# Mutating a nanobody against a Planctomycetaceae winged helix-turn-helix protein

The target was a winged helix-turn-helix domain-containing protein from a Planctomycetaceae bacterium.

Target sequence: MSHEPEDTPPESPAGHHISIGLAAGEIWEYLKEHGPATQTRLTRELNLPRDLVLQGIGWLAREEKLVFREVRRSRLIELA

Starting nanobody, numbered sequentially along the chain: EVQLVESGGGLVQAGGSLRLSCVASGIIVSNRMLAWYRQPPGNERDWVATISRFGSAVADSVKGRFTVSRDNAKNTLYLQMNSLEPEDTATYYCWDHKNKIWGQGTLVTVSS

Predicted complex (target, then binder):
Amino acid sequence: MSHEPEDTPPESPAGHHISIGLAAGEIWEYLKEHGPATQTRLTRELNLPRDLVLQGIGWLAREEKLVFREVRRSRLIELA
Amino acid sequence: EVQLVESGGGLVQAGGSLRLSCVASGIIVSNRMLAWYRQPPGNERDWVATISRFGSAVADSVKGRFTVSRDNAKNTLYLQMNSLEPEDTATYYCWDHKNKIWGQGTLVTVSS
């Protein structure tokens, strides 16, 4: 008997990779429309879990689609 | 309070079609990453389809047969299932990635 509410679903490798790719697409579209943003702003504005946003940023960074800028005490993320 | 309620399940002959609905409250379907999962009898839940603002995808085993979509006016997520096979027999659930909440499920039985 499993009765843990809010259990994370068992993700197949394909389902997990799809979720990351879709998150990366949402991040890419947000940055295109609104310009540079912090990770915190992306997490808040996209209605995605924080870990999925970070995975999506990693996906885009690996594809060389991002630039990271240090501005005062913040890291801004923008499209390359 | 976020709630997801699935419906549309039932008994259908192999080769038939069925559309499942997931009505959401407490969230706006159009701005969420939502998914369909299914649990065949005696097995684990398997991923079926995901939709987000950016796009959508379905599992390889249902590609060409299942389509995920939504109706923003009705705040509802759909799973259109065509060319059903007995292997599609399962309880189907919708899932909200943001709130980590399942619906209660709807049973689909495909007879040969």

Every structure and outcome here was computed, and none comes from a measurement of binding.

## Trial 1: R53G

We began in the nanobody's CDR2, where Arg53 lay against the target's Glu26 and hydrogen-bonded to the backbone of its Glu45. R53G removed that side chain entirely.

Predicted affinity was lower, so the starting design remained the parent sequence, the running best on which each new mutation was made. Glycine only grazed Glu26, and the bond to Glu45 was gone. A long, positive side chain probably suited this acidic part of the target.

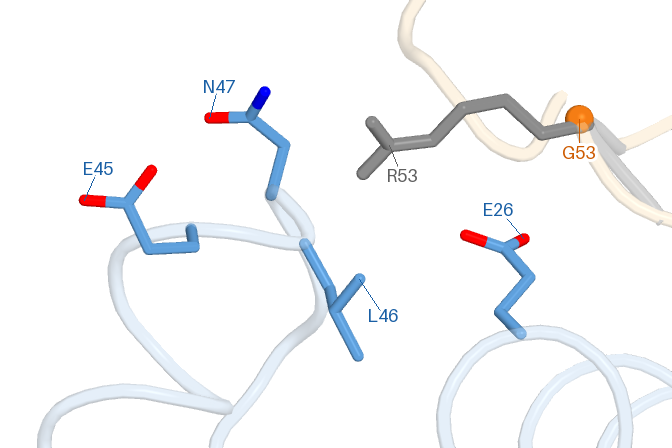
R53G beside the target's Glu26, Glu45, Leu46 and Asn47, with the old side chain in gray, the new one in orange and target residues in blue. Only one of the repeated predictions is pictured each time, with dashes for its possible hydrogen bonds; some don't hold up in repeat predictions, and the text doesn't count them.

## Trial 2: H97Y

We turned next to CDR3. His97 rested on Pro49, in a target loop, and H97Y gave it a larger aromatic ring.

The model made this design more likely to bind, and it became the parent sequence. Tyr97 kept the contact with Pro49 and also reached Ser19 on a target helix. Aromatic rings sit well against proline, and the larger one may have filled the space between loop and helix more fully.

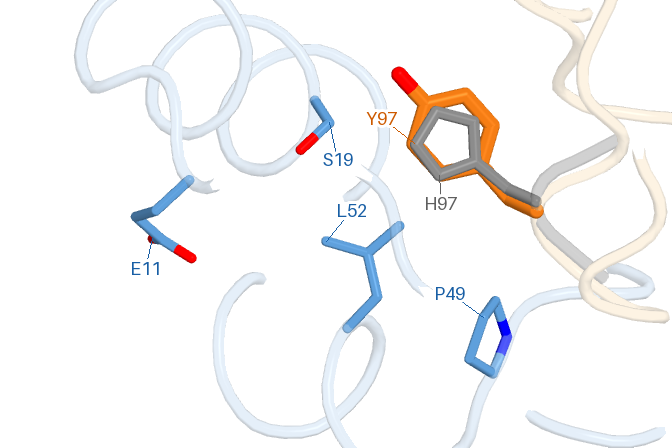
H97Y with the target's Glu11, Ser19, Pro49 and Leu52.

## Trial 3: T50K+K100R

Here two mutations came together. Thr50 in CDR2 was in contact with the target's Leu22, while Lys100 in CDR3 only brushed its Asp7.

Predicted binding was essentially unchanged, and neither mutation was kept. Yet look at how much shifted. Lys50 formed a salt bridge with the target's Glu11, hydrogen-bonded to Ser19 and the Gly15 backbone, and lay along Gly15 and Ile18. The nanobody's Tyr37 also bonded to Glu11, while Arg100 stayed at the fringe, near the target's Glu6 and Thr8.

Against that, position 50 left Leu22, and the nanobody's Met33 and Tyr97 both lost Ser19. The gains and losses may have cancelled, especially since polar groups must shed water to pair up.

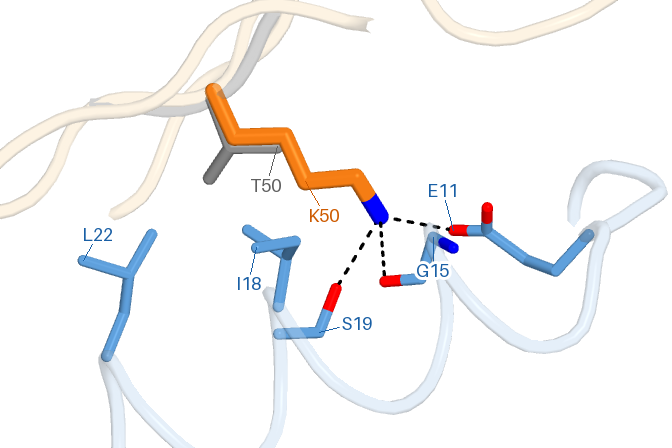
T50K with the target's Glu11, Gly15, Ile18, Ser19 and Leu22.

## Trial 4: R32Y+A57G

In the parent sequence, Arg32 of CDR1 leaned on the target's Asn47, and Ala57 of CDR2 touched its Ile18. This trial made the first aromatic and took the methyl group off the second.

Together they were expected to help, and both joined Tyr97 in the parent sequence. Tyr32 still leaned on Asn47, and Gly57 hardly met Ile18, so the contacts offered no clear explanation. Perhaps the ring made a better surface for the asparagine, or glycine let CDR2 settle. We could not assign the gain to either mutation.

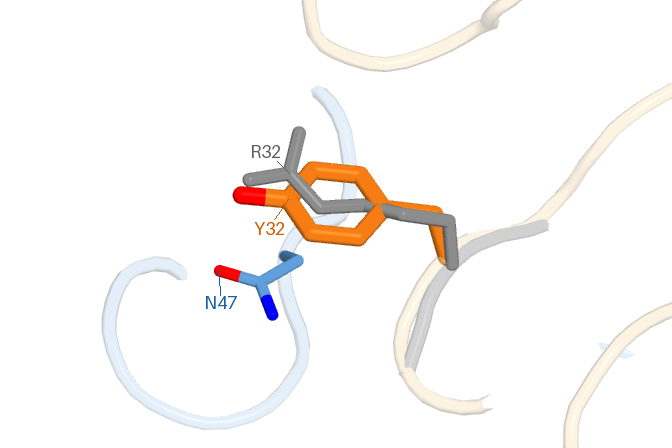
R32Y next to the target's Asn47.

## Trial 5: M33P+Y97G

Met33 in CDR1 nestled among the target's Ser19, Leu22, Ala23, Leu48 and Leu52, a largely hydrophobic patch. Close by, the nanobody's Tyr97 spanned Ser19 and Pro49. One became proline and the other glycine.

Predicted binding was far weaker, and the pair was discarded. The model could not place this nanobody with confidence, so there were no new contacts to trust. Proline has little reach and constrains the backbone, and glycine has no side chain. Much of the packing here was probably lost, though the two effects could not be separated.

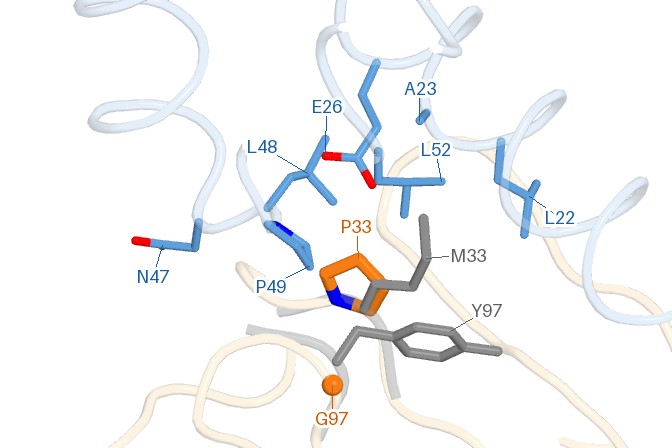
M33P+Y97G laid onto the parent sequence's pose, with the target's Leu22, Ala23, Glu26, Asn47, Leu48, Pro49 and Leu52.

## Trial 6: S56T

Ser56 in CDR2 had only a glancing contact with the target's Leu22. S56T kept its hydroxyl and added a methyl group.

Predicted affinity held about steady, and serine stayed. Threonine skimmed Leu22 just as lightly, which suggested that the position was too peripheral for a methyl group to matter.

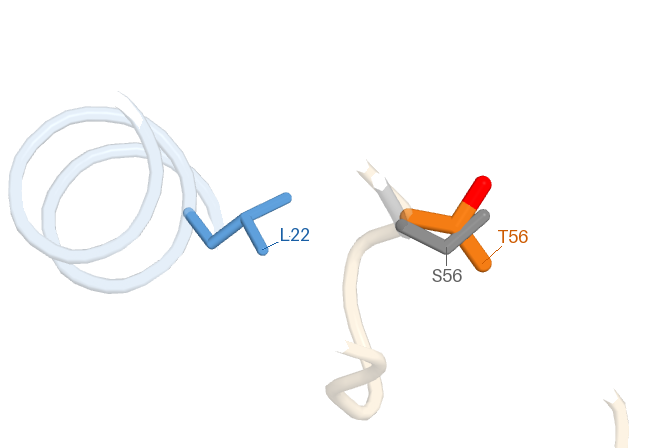
S56T near the target's Leu22.

## Trial 7: M33N

We came back to Met33, this time alone. M33N put a shorter, polar side chain where methionine had met the target's Ser19, Leu22, Ala23, Leu48 and Leu52.

By the model, the variant was much less likely to bind, so methionine was retained. Again no reliable arrangement of the complex emerged. An amide needs hydrogen-bonding partners, and leucine and alanine side chains offer none. The likely lesson was that this patch needed a nonpolar residue able to reach into it.

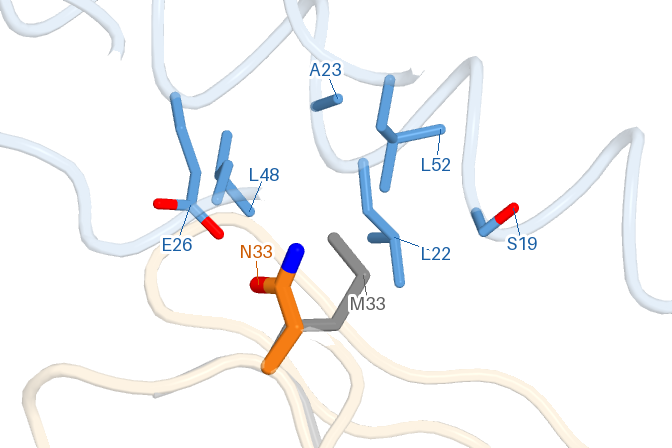
M33N laid onto the parent sequence's pose, with the target's Ser19, Leu22, Ala23, Glu26, Leu48 and Leu52.

## Trial 8: T50M+R53Q

Both of these mutations fell in CDR2. Thr50 sat against the target's Leu22, and Arg53 against its Glu26.

The combination was expected to hurt badly and was not carried forward. Met50 spread over the target's Gly15, Ile18, Ser19 and Leu22, while Gln53 stayed on Glu26 and bonded to it through its own backbone. Elsewhere, the nanobody's Met33 and Tyr97 lost Ser19, and its Arg45 lost Pro10.

Losing the positive charge near Glu26 may have been costly, or methionine may have crowded the interface. Be careful with the second idea, though: the long Lys50 had been tolerated in trial 3, with the same losses at Ser19.

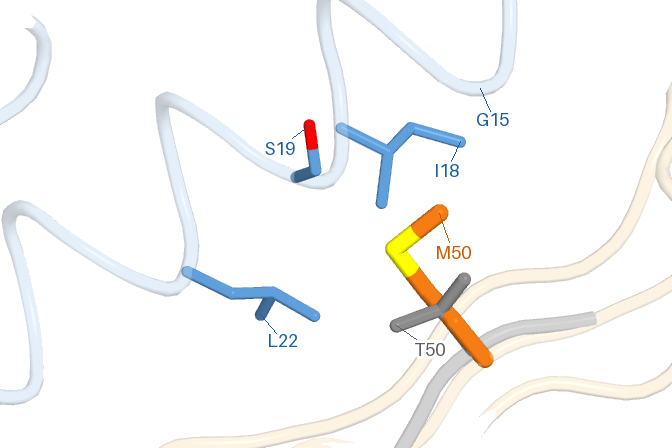
T50M with the target's Gly15, Ile18, Ser19 and Leu22.

## Trial 9: M33I

Would another hydrophobic residue serve at position 33? M33I tried a branched side chain of similar volume where methionine touched the target's Ser19, Leu22, Ala23, Leu48 and Leu52.

Predicted affinity was far lower, and Met33 stayed. Isoleucine held on to the leucines but missed Ser19 and Ala23. In CDR2, Ser52 gained packing against the target's Glu26 and the Arg53 backbone bonded to it, while Phe54 came away from Leu22 and Gly25. Hydrophobicity alone was apparently not enough. Taken with proline and asparagine, this pointed to a need for methionine's long, flexible, unbranched shape.

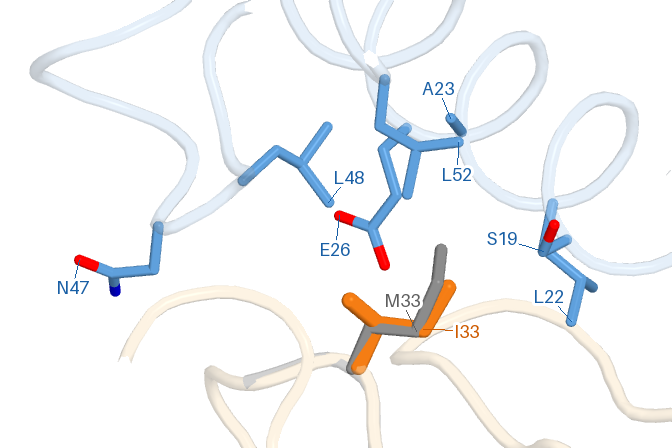
M33I with the target's Ser19, Leu22, Ala23, Glu26, Asn47, Leu48 and Leu52.

## Trial 10: R53K

Arg53 of the nanobody was still lying against the target's Glu26. R53K exchanged one long, basic side chain for another.

The prediction showed no real difference in binding, so arginine remained. Lysine lay against Glu26 in the same way. Set this beside glycine in trial 1, and length with positive charge seemed to matter more than arginine's particular head group.

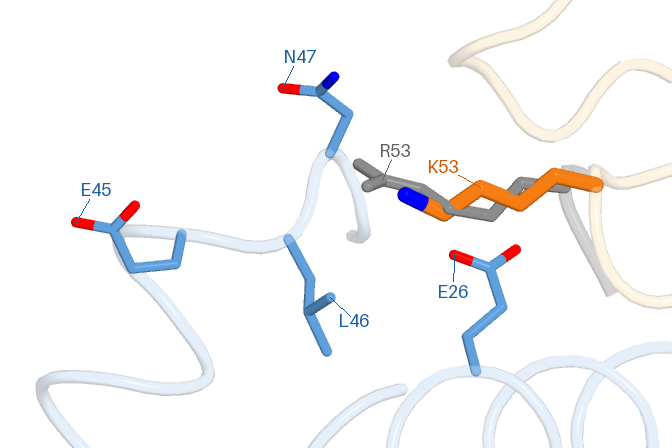
R53K with the target's Glu26, Glu45, Leu46 and Asn47.

## Trial 11: F54H

One residue along CDR2, Phe54 covered Leu22, Gly25, Glu26 and Glu29 on a target helix. F54H substituted a smaller, more polar ring.

This was expected neither to help nor to hurt, and it was not adopted. His54 covered the same residues and added a hydrogen bond to Glu29. That bond may have been worth little because water could serve the glutamate just as well.

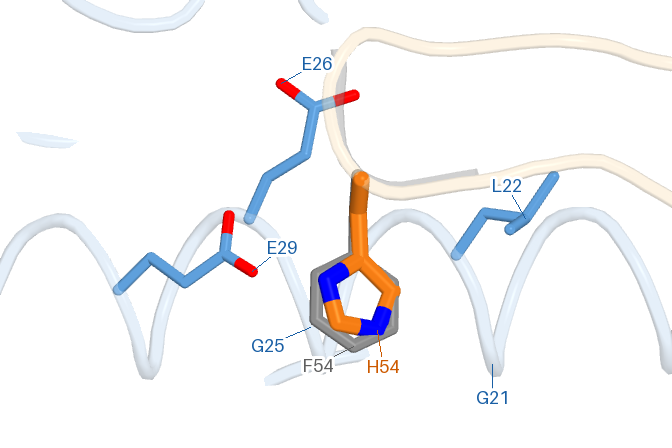
F54H with the target's Gly21, Leu22, Gly25, Glu26 and Glu29.

## Trial 12: F54M+K98R

Now Phe54, on that same stretch from the target's Leu22 to Glu29, became methionine. At the same time arginine replaced Lys98 in CDR3, which lay on the target's Asn47 and Leu48 and hydrogen-bonded to the Leu48 backbone.

Predicted binding stayed at about the same level, leaving the parent sequence as it was. Met54 kept Gly25, Glu26 and Glu29 but not Leu22. Arg98 kept the packing without the hydrogen bond. The nanobody's Thr50 also slipped off Leu22, and Arg53 off Glu26. Unless the mutations offset each other, neither the ring nor that bond was essential.

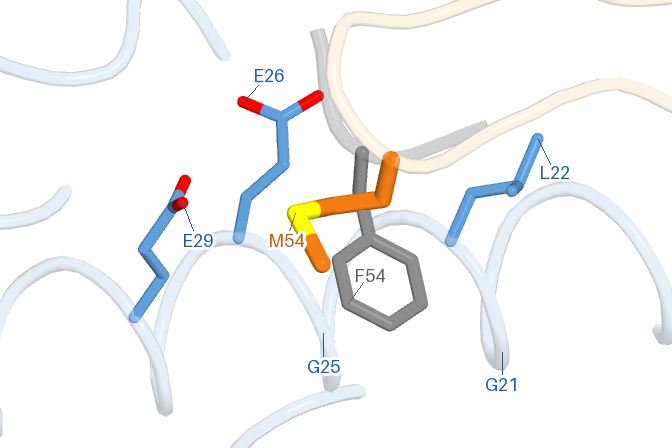
F54M with the target's Gly21, Leu22, Gly25, Glu26 and Glu29.

## Trial 13: S52T

The nanobody's Ser52, in CDR2, touched the target's Leu22 and hydrogen-bonded to its Glu26. S52T added a methyl group right beside the hydroxyl.

Predicted affinity dropped sharply, and the mutation was set aside. Locally, things looked fine: Thr52 kept the bond and pressed on both Leu22 and Glu26. The nanobody also gained bonds from the Arg53 backbone to Glu26 and from Tyr97 to Ser19.

But Arg53 no longer packed against Glu26, and the framework residues Arg45 and Trp47 lost the target's Pro10 and Ala14, respectively. I would infer that space was tight, and that the extra branch shifted the nanobody on the helix.

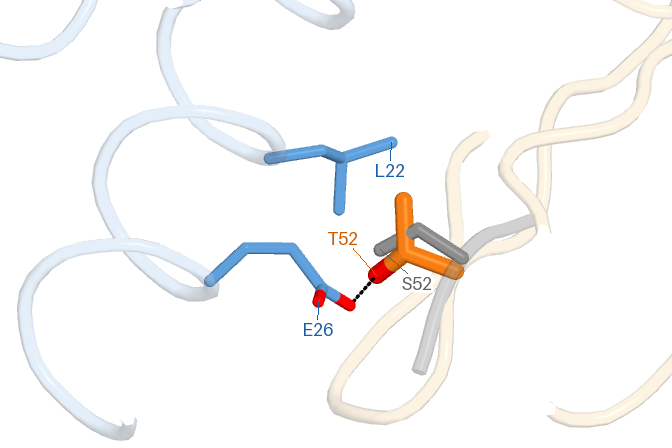
S52T with the target's Leu22 and Glu26.

## Trial 14: S52G

Then came the opposite change in size. S52G removed the serine side chain that touched the target's Leu22 and bonded to its Glu26.

Predicted binding was stronger, and Gly52 entered the parent sequence. Glycine itself scarcely touched either residue, and the nanobody's Phe54 lost Leu22 and Gly25. Arg53, however, now held the target's Glu26 through packing, a backbone hydrogen bond and a salt bridge, and also bonded to the backbones of Glu45 and Leu46.

Its backbone bond to Glu26 had appeared with threonine too, so that alone could not explain the gain. More likely, clearing position 52 let the loop and its arginine settle against the target. Room seemed to be worth more than serine's hydrogen bond.

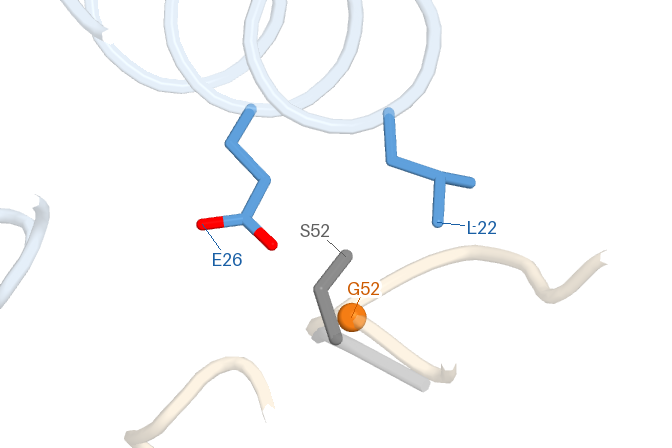
S52G with the target's Leu22 and Glu26.

## Trial 15: S56T

S56T was tried again, now with Gly52 in the same loop. The nanobody's Ser56 still only grazed the target's Leu22.

Once more, predicted affinity hardly moved, and serine was kept. Thr56 made the same faint contact, so the position appeared to remain at the edge of the interface.

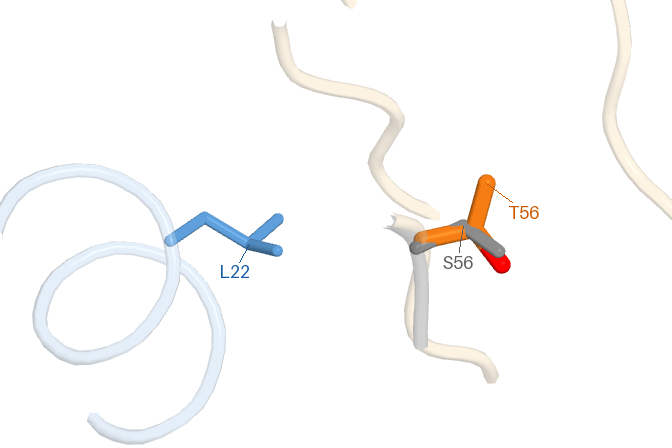
S56T and the target's Leu22.

## Trial 16: R53S+G57Y

This pair shortened one CDR2 residue and enlarged another. Arg53 had its salt bridge, packing and backbone bond with the target's Glu26, plus its bonds to the Glu45 and Leu46 backbones. Gly57 barely reached the target's Ile18.

The model judged the result far less likely to bind, and both mutations were dropped. Ser53 kept the packing and backbone bond at Glu26, but lost the salt bridge and the links to Glu45 and Leu46. Tyr57 settled on Ile18 and Leu22. The missing arginine, the added bulk or both could have been responsible.

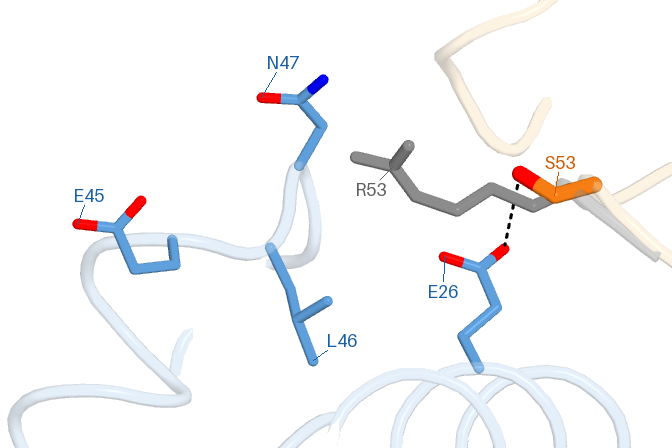
R53S with the target's Glu26, Glu45, Leu46 and Asn47.

## Trial 17: F54Y

In this parent sequence, the nanobody's Phe54 rested on just Glu26 and Glu29 of the target. F54Y added a hydroxyl to its ring.

Predicted binding was much the same, so phenylalanine stayed. Tyr54 rested on the same glutamates, and neighbouring Arg53 picked up packing against the target's Leu46. As with histidine and methionine, the position seemed content with a sizeable side chain lying over the helix.

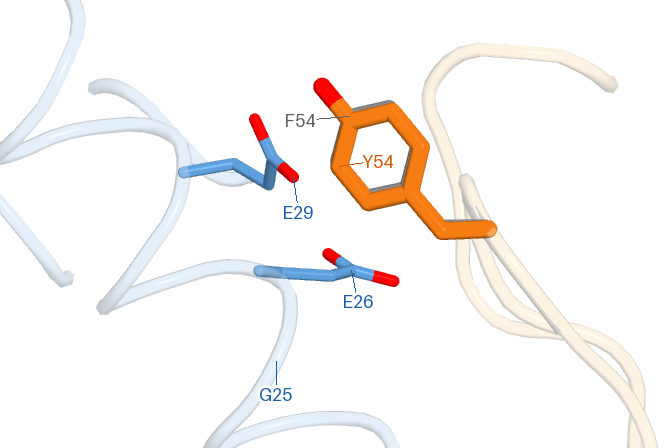
F54Y with the target's Gly25, Glu26 and Glu29.

## Trial 18: G57L

Gly57 in CDR2 made only the lightest contact with the target's Ile18. G57L placed a hydrophobic side chain opposite that isoleucine, with Arg53 left intact.

Predicted affinity was much lower, and glycine was retained. Leu57 did pack against Ile18, and Arg53 gained contact with the target's Leu46. But the nanobody's Met33 lost the target's Leu52, and its Trp47 lost Ala14. Bulk here may have levered other residues out of place, or the loop may have needed glycine's flexibility. Either reading would also fit the designs that carried Gly57 in trial 4 and Tyr57 in trial 16.

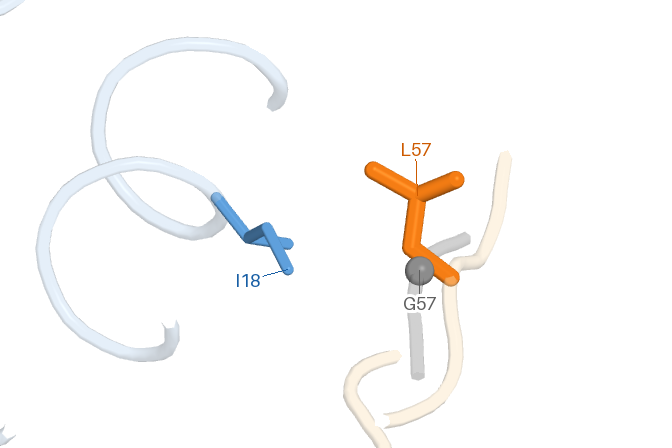
G57L facing the target's Ile18.

## The best design and what the target wanted

The best design came from trial 14 and carried R32Y+S52G+A57G+H97Y. Its predicted binding was far stronger than that of the starting nanobody, and the model was confident of its interface.

Final sequence: EVQLVESGGGLVQAGGSLRLSCVASGIIVSNYMLAWYRQPPGNERDWVATIGRFGSGVADSVKGRFTVSRDNAKNTLYLQMNSLEPEDTATYYCWDYKNKIWGQGTLVTVSS

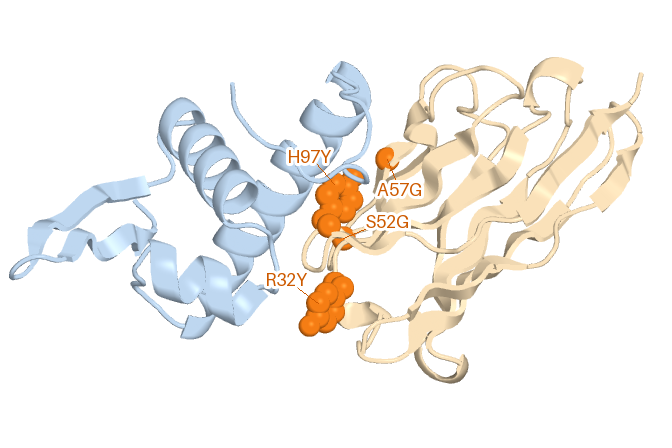
The whole final complex, with the target in pale blue, the nanobody in pale orange and the side chains that differ from the start as orange spheres.

So what did the predictions favor? First, they favored methionine at nanobody position 33, reaching into the target's patch of Leu22, Ala23, Leu48 and Leu52. Second, they favored a long, basic residue at 53, facing the target's Glu26 and the backbones of Glu45 and Leu46. Arginine filled that role, although lysine did as well before Gly52 arrived. Third, they preferred tyrosine to histidine at 97, between the target's Ser19 and Pro49. Tyr32, against the target's Asn47, was favored only as part of a pair with Gly57.

Around this core, the nanobody's Tyr37, Arg45, Trp95 and Trp102 met the target's loop from Thr8 to Pro10, and its Trp47 lay on Ala14, Gly15 and Ile18. None of these was mutated, so their importance went untested. Position 54 accepted several sizeable side chains, 56 took serine or threonine, and 98 appeared to take either lysine or arginine.

The predictions argued against a short, polar or branched residue at 33, against stripping the side chain from 53, and against added bulk at 52 or 57. At those two positions they favored glycine, probably because it left room for the residues that carried the interface.